Researcher: The target is heme oxygenase from an unclassified Devosia.

Target sequence: MTDLNLRSALRARTTQSHEELDRAVGHFADLATYGKFTRDTYLFRRAVEASFVTAPAGWEIDPIAALTAQDLADLELDVPSSTDVAPAITTPAQRLGVAYVLEGSSLGARMLVREALKLGLREDFGARHLARQAGDHERWRRFMAELDATSASHDEVIAAAEATFRFALSIYAKAAHERA

Starting nanobody, numbered sequentially: QVQLQESGGGLVQAGGSLRLSCAASGRIDRFIIVGWFRQAPGKEREFVATIFRRGDRTYYTDSVKGRFTISRDNAKNTVYLQMNSLKPDDTAVYYCAAVTSLGIRLTDPEDYQYWGQGTQVTVSS

Co-folded model of the target and the binder:
Amino acid sequence: MTDLNLRSALRARTTQSHEELDRAVGHFADLATYGKFTRDTYLFRRAVEASFVTAPAGWEIDPIAALTAQDLADLELDVPSSTDVAPAITTPAQRLGVAYVLEGSSLGARMLVREALKLGLREDFGARHLARQAGDHERWRRFMAELDATSASHDEVIAAAEATFRFALSIYAKAAHERA
Amino acid sequence: QVQLQESGGGLVQAGGSLRLSCAASGRIDRFIIVGWFRQAPGKEREFVATIFRRGDRTYYTDSVKGRFTISRDNAKNTVYLQMNSLKPDDTAVYYCAAVTSLGIRLTDPEDYQYWGQGTQVTVSS
């Protein structure tokens, strides 16, 4: 038996990219490192969320870019502008692949919100975007059910997830080099 | 070298008010964050409130939220802590502290660079 269900195949094909992204994000030593992470998160989410506006119908993501901008303002950081363009979403399979990356990153938010709280931030001051992602405990389970039920091309879903991880790395990994 | 000096402490009845001042010898607006900490007898120095330079954004520890107000007057080189509805548990030495960068944890006194000498606040029952 060489075939895996879609979510097992996604995990197998994207584990290395996820680990690279986790290393690029790192841990929050202080408000400056958190501020950089929050700026990169804004850039990533603004671009990717824009791709969903014109995408075919499907899984509804929970946008956080506006909350991330509010968190930057709390820290007296400028909300950046950028010409970064996320991968396009023109098929239902692509929508699922991009959503996989966003929903997977929300699982990490529970740990990250705790790290932000250790800096003195709060779920209503500086850490709104993390609290929002951490707050829906059932969202990942519902998304996994969506992956299990889809008839979308598995290869196309996986390719979209991989492209989205590459896009994320182009934003967060650049920040990690500047911190070193 | 910038120095910070607190004033306005004293003895007050429970339910009363005091206004603390933190004056800087240099420009107060060079600090991105100015805050107040306090130390009660036998306890560790604890965070009370901060004010950010831009936007007058403020943050308070839960026990003082709604009763204390931090404000900044750059023309007078001073940050204020207005303390209303004072309780005996507010009795402490109050310290002004400041930093010029975001390389800090907001509520951790160990991370603050500039400190005043402290002013005593005593709230009688």

Modeller: The structures and changes in binding discussed here are all computed, not measured.

Researcher: What does Leu106 to Ile, in the nanobody's CDR3, do?

Modeller: Predicted affinity decreases sharply. Leu106 rests against target Leu31 and shares a backbone hydrogen bond with target Leu119, whereas the variant has no reliable bound pose. Isoleucine is similarly hydrophobic, so its branching near the backbone may be the difficulty.

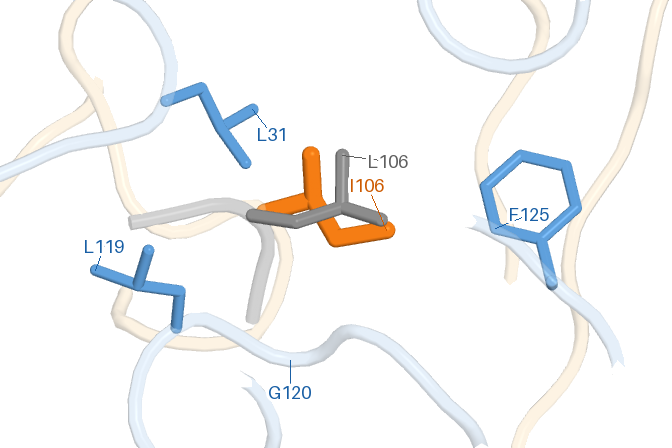
Leu106 to Ile on the earlier pose, with the old side chain gray, the new one orange, and target Leu31, Leu119, Gly120 and Phe125 blue. Only one of the repeated predictions is pictured each time, with dashes for its possible hydrogen bonds; a bond that most other predictions lack is treated as absent in the text.

Researcher: And Phe52 to Tyr in CDR2, with Leu102 to His in CDR3?

Modeller: The calculation strongly disfavors the pair. Phe52 lies against target Leu75, Glu76 and Phe125, and Leu102 against target Leu31, Ala32 and Leu77. The variant's placement is uncertain. Both mutations add polarity to largely hydrophobic contacts, so either could be responsible.

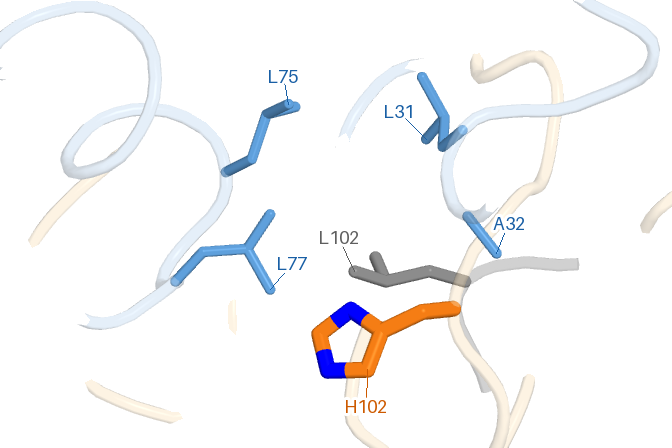
Leu102 to His on the earlier pose, with target Leu31, Ala32, Leu75 and Leu77.

Researcher: What about Arg54 to Phe, in CDR2?

Modeller: It is predicted to bind much more weakly. Arg54 leans on target Glu76 and hydrogen-bonds to it through both backbone and side chain. No dependable pose emerges with phenylalanine, which lacks a positive charge and may suit this acidic loop poorly.

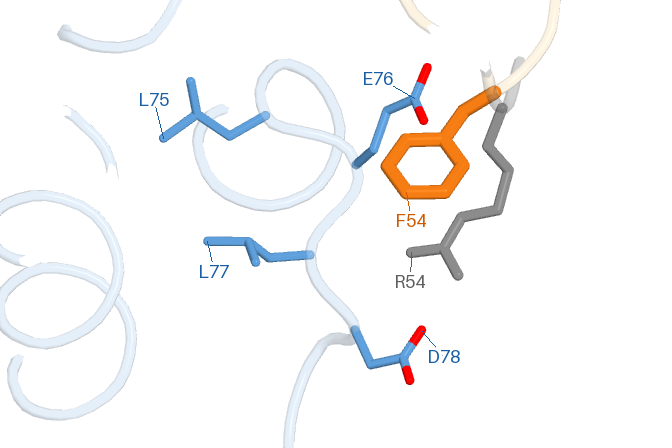
Arg54 to Phe on the earlier pose, beside target Leu75 through Asp78.

Researcher: How does Arg53 to Ser, in CDR2, fare with Leu102 to Phe?

Modeller: By the model, that variant is far less likely to bind. Arg53's backbone hydrogen-bonds to target Glu76, and Leu102's to the backbones of target Leu31 and Ala32. The new contacts are unresolved, and this pair alone cannot apportion the loss.

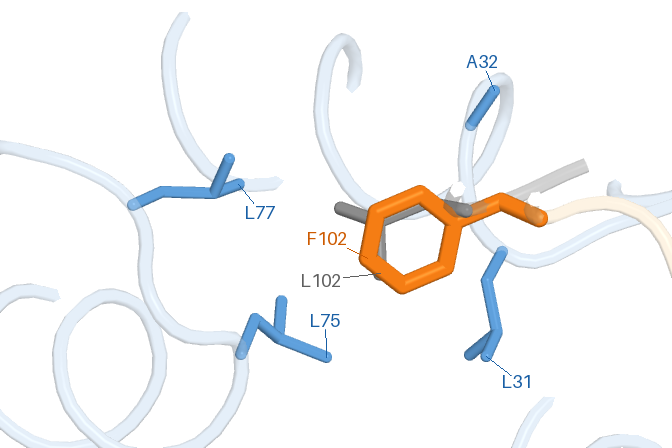
Leu102 to Phe, with target Leu31, Ala32, Leu75 and Leu77.

Researcher: And Leu102 to Phe by itself?

Modeller: Predicted affinity again decreases greatly, so this mutation is damaging without Ser53. Leucine's packing gives way to an uncertain pose. Hydrophobicity seems insufficient here, perhaps because a rigid ring fits poorly where the two backbones meet.

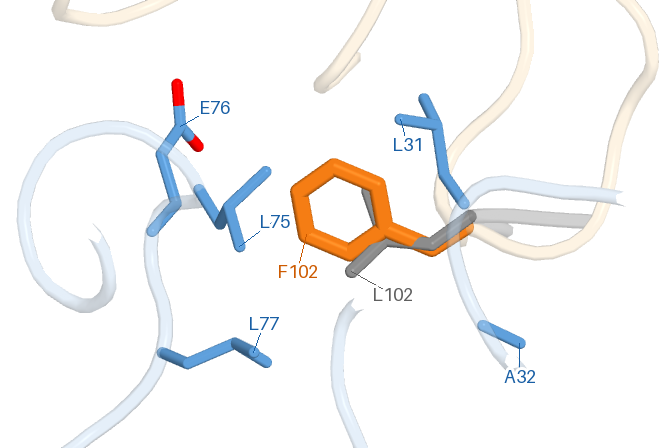
Leu102 to Phe, with target Leu31, Ala32 and Leu75 through Leu77.

Researcher: What happens with Tyr59 to Glu in CDR2 and Ile104 to Tyr in CDR3?

Modeller: They are computed to be highly unfavorable together. Tyr59 hydrogen-bonds to the backbone of target Gly120 and contacts target Arg122 and Phe125, while Ile104 pairs backbones with target Leu31. The variant cannot be placed reliably. Losing the ring at 59 or adding bulk at 104 could explain it.

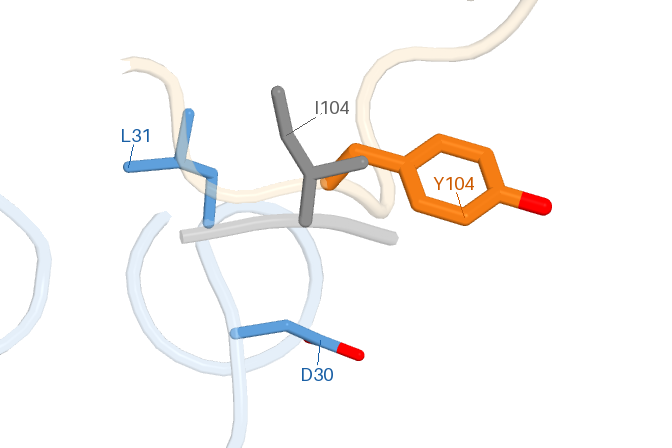
Ile104 to Tyr on the earlier pose, near target Asp30 and Leu31.

Researcher: What of Arg53 to His with Arg57 to Leu, both in CDR2?

Modeller: The variant is predicted to bind more weakly. Arg57 forms a salt bridge with target Asp74 and a hydrogen bond to the backbone of target Ala73, which leucine's side chain cannot do. That may matter, but the new pose is doubtful and His53 could contribute.

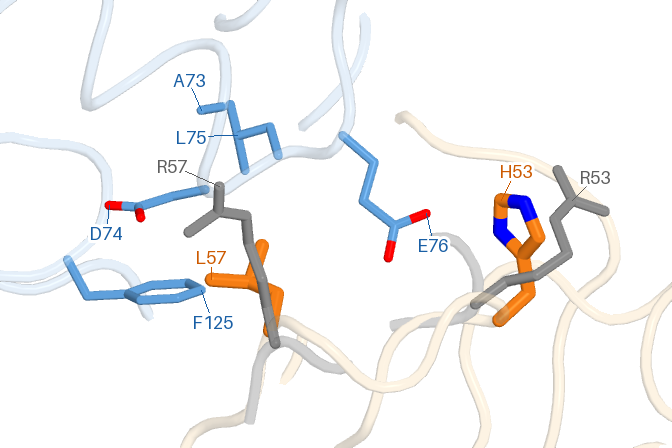
Arg57 to Leu and Arg53 to His on the earlier pose, with target Ala73 through Glu76 and Phe125.

Researcher: And Arg53 to Asp with Tyr59 to His?

Modeller: This combination is heavily disfavored by the calculation, and its contacts cannot be trusted. Aspartate might repel target Glu76, while the smaller histidine might not reproduce tyrosine's packing or its reach to target Gly120.

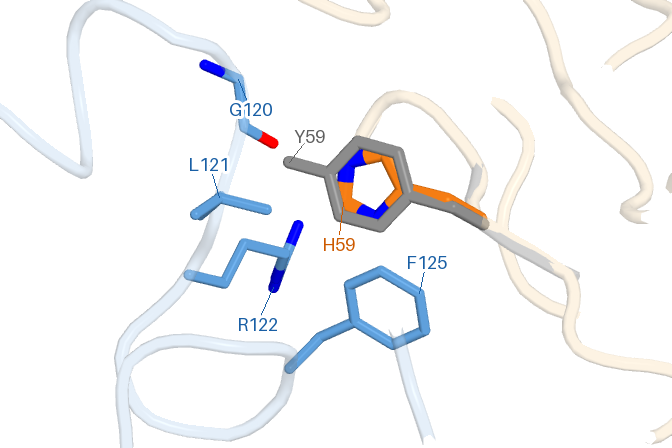
Tyr59 to His on the earlier pose, with target Gly120, Leu121, Arg122 and Phe125.

Researcher: What about Arg54 to Lys with Asp56 to Gly, also in CDR2?

Modeller: Predicted affinity increases, making this the best design so far. Lys54 keeps its own backbone hydrogen bond and packing with target Glu76, though arginine's bond to that residue's backbone is lost. Asp56 has no stable target contact, and Gly56 only grazes Glu76. Removing a negative charge while keeping a positive one plausibly suits the acidic loop, but neither mutation is isolated.

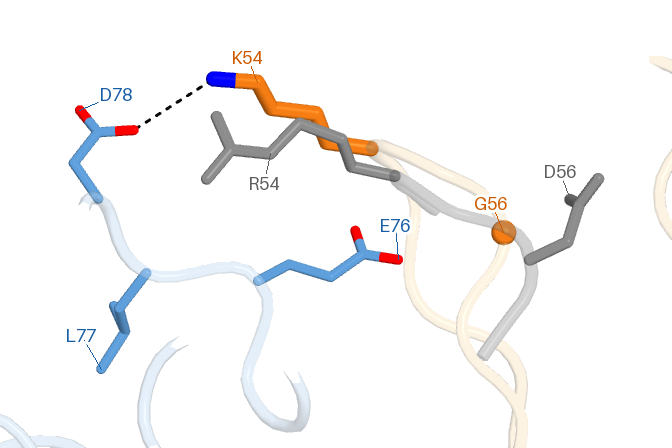
Arg54 to Lys and Asp56 to Gly, with target Glu76, Leu77 and Asp78.

Researcher: With those carried forward, what does Gly55 to Val do?

Modeller: It is predicted to bind much more tightly and is kept. Gly55 hardly meets target Glu76, whereas Val55 packs against it and adds a backbone hydrogen bond. Elsewhere, the backbone of the nanobody's Tyr60 gains a bond to target Arg122, and Leu102 loses contact with target Leu77. Replacing flexible glycine may steady CDR2 as well as add contact surface.

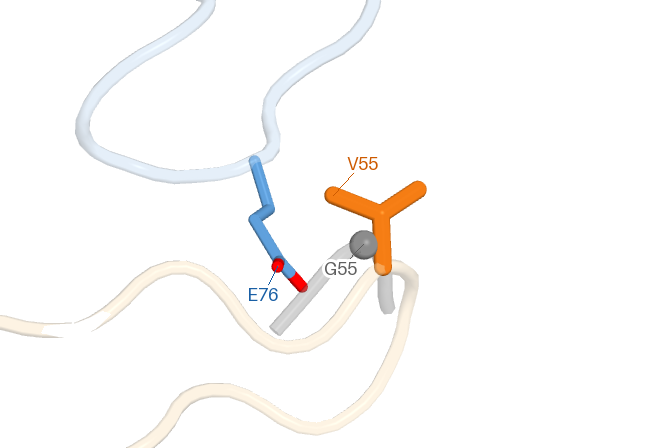
Gly55 to Val, beside target Glu76.

Researcher: How about Gly56 to Leu with Leu102 to Glu?

Modeller: Binding becomes far less likely, by the model. In the best design so far, Gly56's backbone hydrogen-bonds to target Glu76, and Leu102 still sits against target Leu31 and Ala32. No convincing pose remains. Leucine might strain the CDR2 turn, or glutamate might bury a charge against nonpolar side chains.

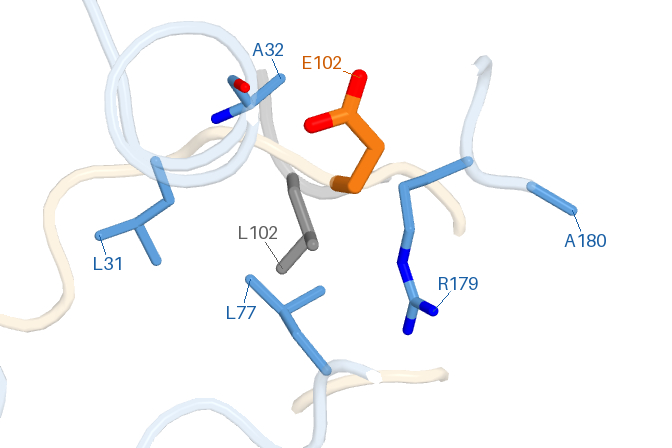
Leu102 to Glu on the earlier pose, with target residues including Leu31, Ala32 and Leu77.

Researcher: And Phe52 to Asn with Leu106 to Met?

Modeller: There is a large decrease in predicted affinity. Phe52 contacts target Leu75 and Glu76, and Leu106 contacts target Leu31, but their replacements cannot be located with confidence. Asparagine gives up aromatic surface and methionine is more flexible than leucine, so either might loosen the packing.

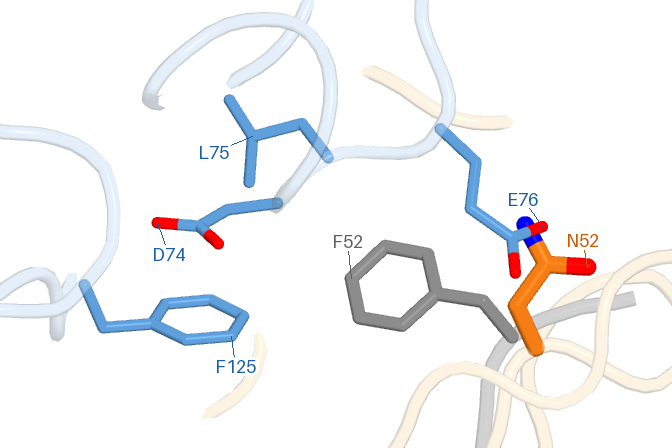
Phe52 to Asn on the earlier pose, with target Asp74, Leu75, Glu76 and Phe125.

Researcher: What does Arg57 to Pro do?

Modeller: The calculation strongly disfavors it. Arginine's salt bridge to target Asp74 and backbone hydrogen bond to target Glu76 disappear, and Pro57 meets target Arg122 and Phe125 in a shifted pose. The nanobody gains contacts, including a salt bridge from Arg53 to target Glu76, but loses others, including Val55's bond to Glu76 and Lys54's salt bridge to target Asp78. Proline has neither a charge nor a backbone NH, which probably unsettles this network.

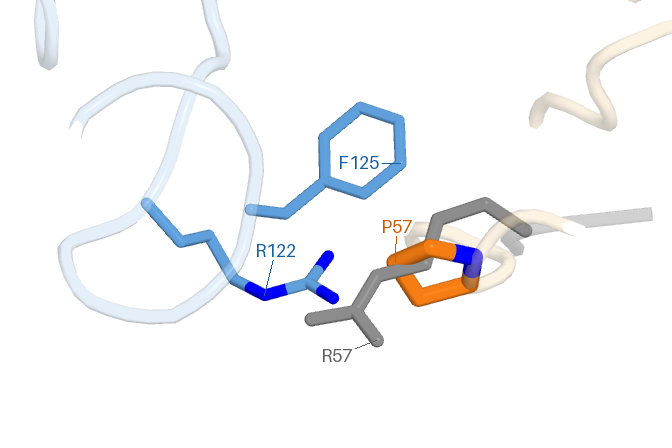
Arg57 to Pro, with the old binder laid onto the new pose, near target Arg122 and Phe125.

Researcher: And Leu106 to Phe?

Modeller: Much weaker binding is predicted. Leucine's contacts with target Leu31 and Leu119 give way to an undetermined pose. Together with the isoleucine result, this suggests a site selective for leucine's shape.

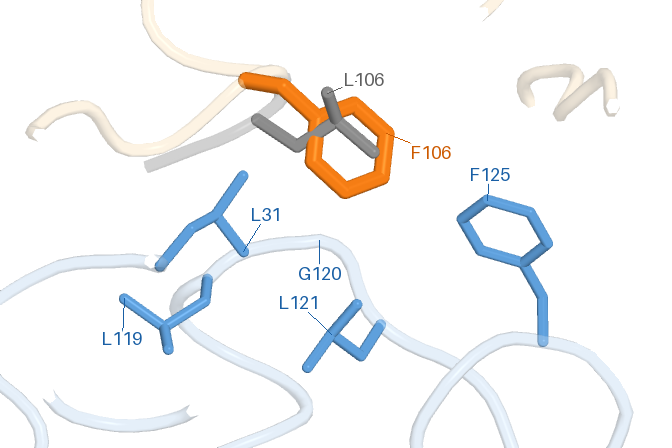
Leu106 to Phe, with target Leu31, Leu119 through Leu121, and Phe125.

Researcher: What about Val55 to Arg in CDR2, with Gly103 to Glu in CDR3?

Modeller: The pair is computed to be favorable, and both are kept. Arg55 retains valine's packing and backbone hydrogen bond with target Glu76, while Glu103, like glycine, only brushes target Asp30 and Ala32. These contacts do not explain the gain. Positive charge near Glu76 may help, but neither mutation can be credited alone.

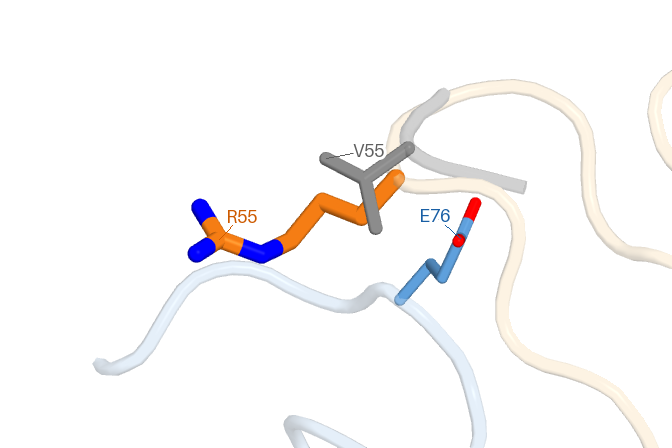
Val55 to Arg, beside target Glu76.

Researcher: Which design is best overall?

Modeller: The one carrying Arg54 to Lys, Gly55 to Arg, Asp56 to Gly and Gly103 to Glu. Its interface is confidently modelled, and its predicted affinity is far above the starting design's.

Final sequence: QVQLQESGGGLVQAGGSLRLSCAASGRIDRFIIVGWFRQAPGKEREFVATIFRKRGRTYYTDSVKGRFTISRDNAKNTVYLQMNSLKPDDTAVYYCAAVTSLEIRLTDPEDYQYWGQGTQVTVSS

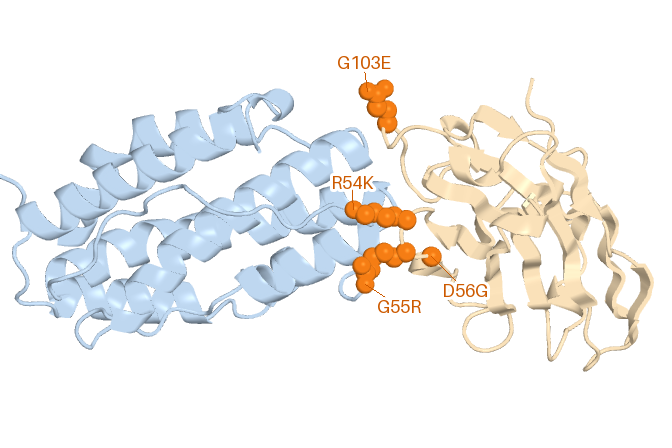
The final complex, with the target pale blue, the nanobody pale orange, and side chains that differ from the start as orange spheres.

Researcher: What does this target want from a binder?

Modeller: The predictions favor a positively charged CDR2 around the target's acidic stretch. Nanobody residues 53 to 57 offer backbone hydrogen bonds to target Glu76, while Lys54 and Arg57 form salt bridges with target Asp78 and Asp74, respectively. Valine is preferred to glycine at 55, and Arg55 and Gly56 each belong to a favored pair.

The favored packing comes from aromatic Phe52 and Tyr59 against target Phe125, and from Leu102, Ile104 and Leu106 against target Leu31, supported by CDR3's backbone hydrogen bonds. Single mutations argue against phenylalanine at nanobody positions 54, 102 and 106, isoleucine at 106 and proline at 57. Keeping Phe52, Arg53, Tyr59 and Ile104 also looks prudent, though that evidence comes only from paired mutations.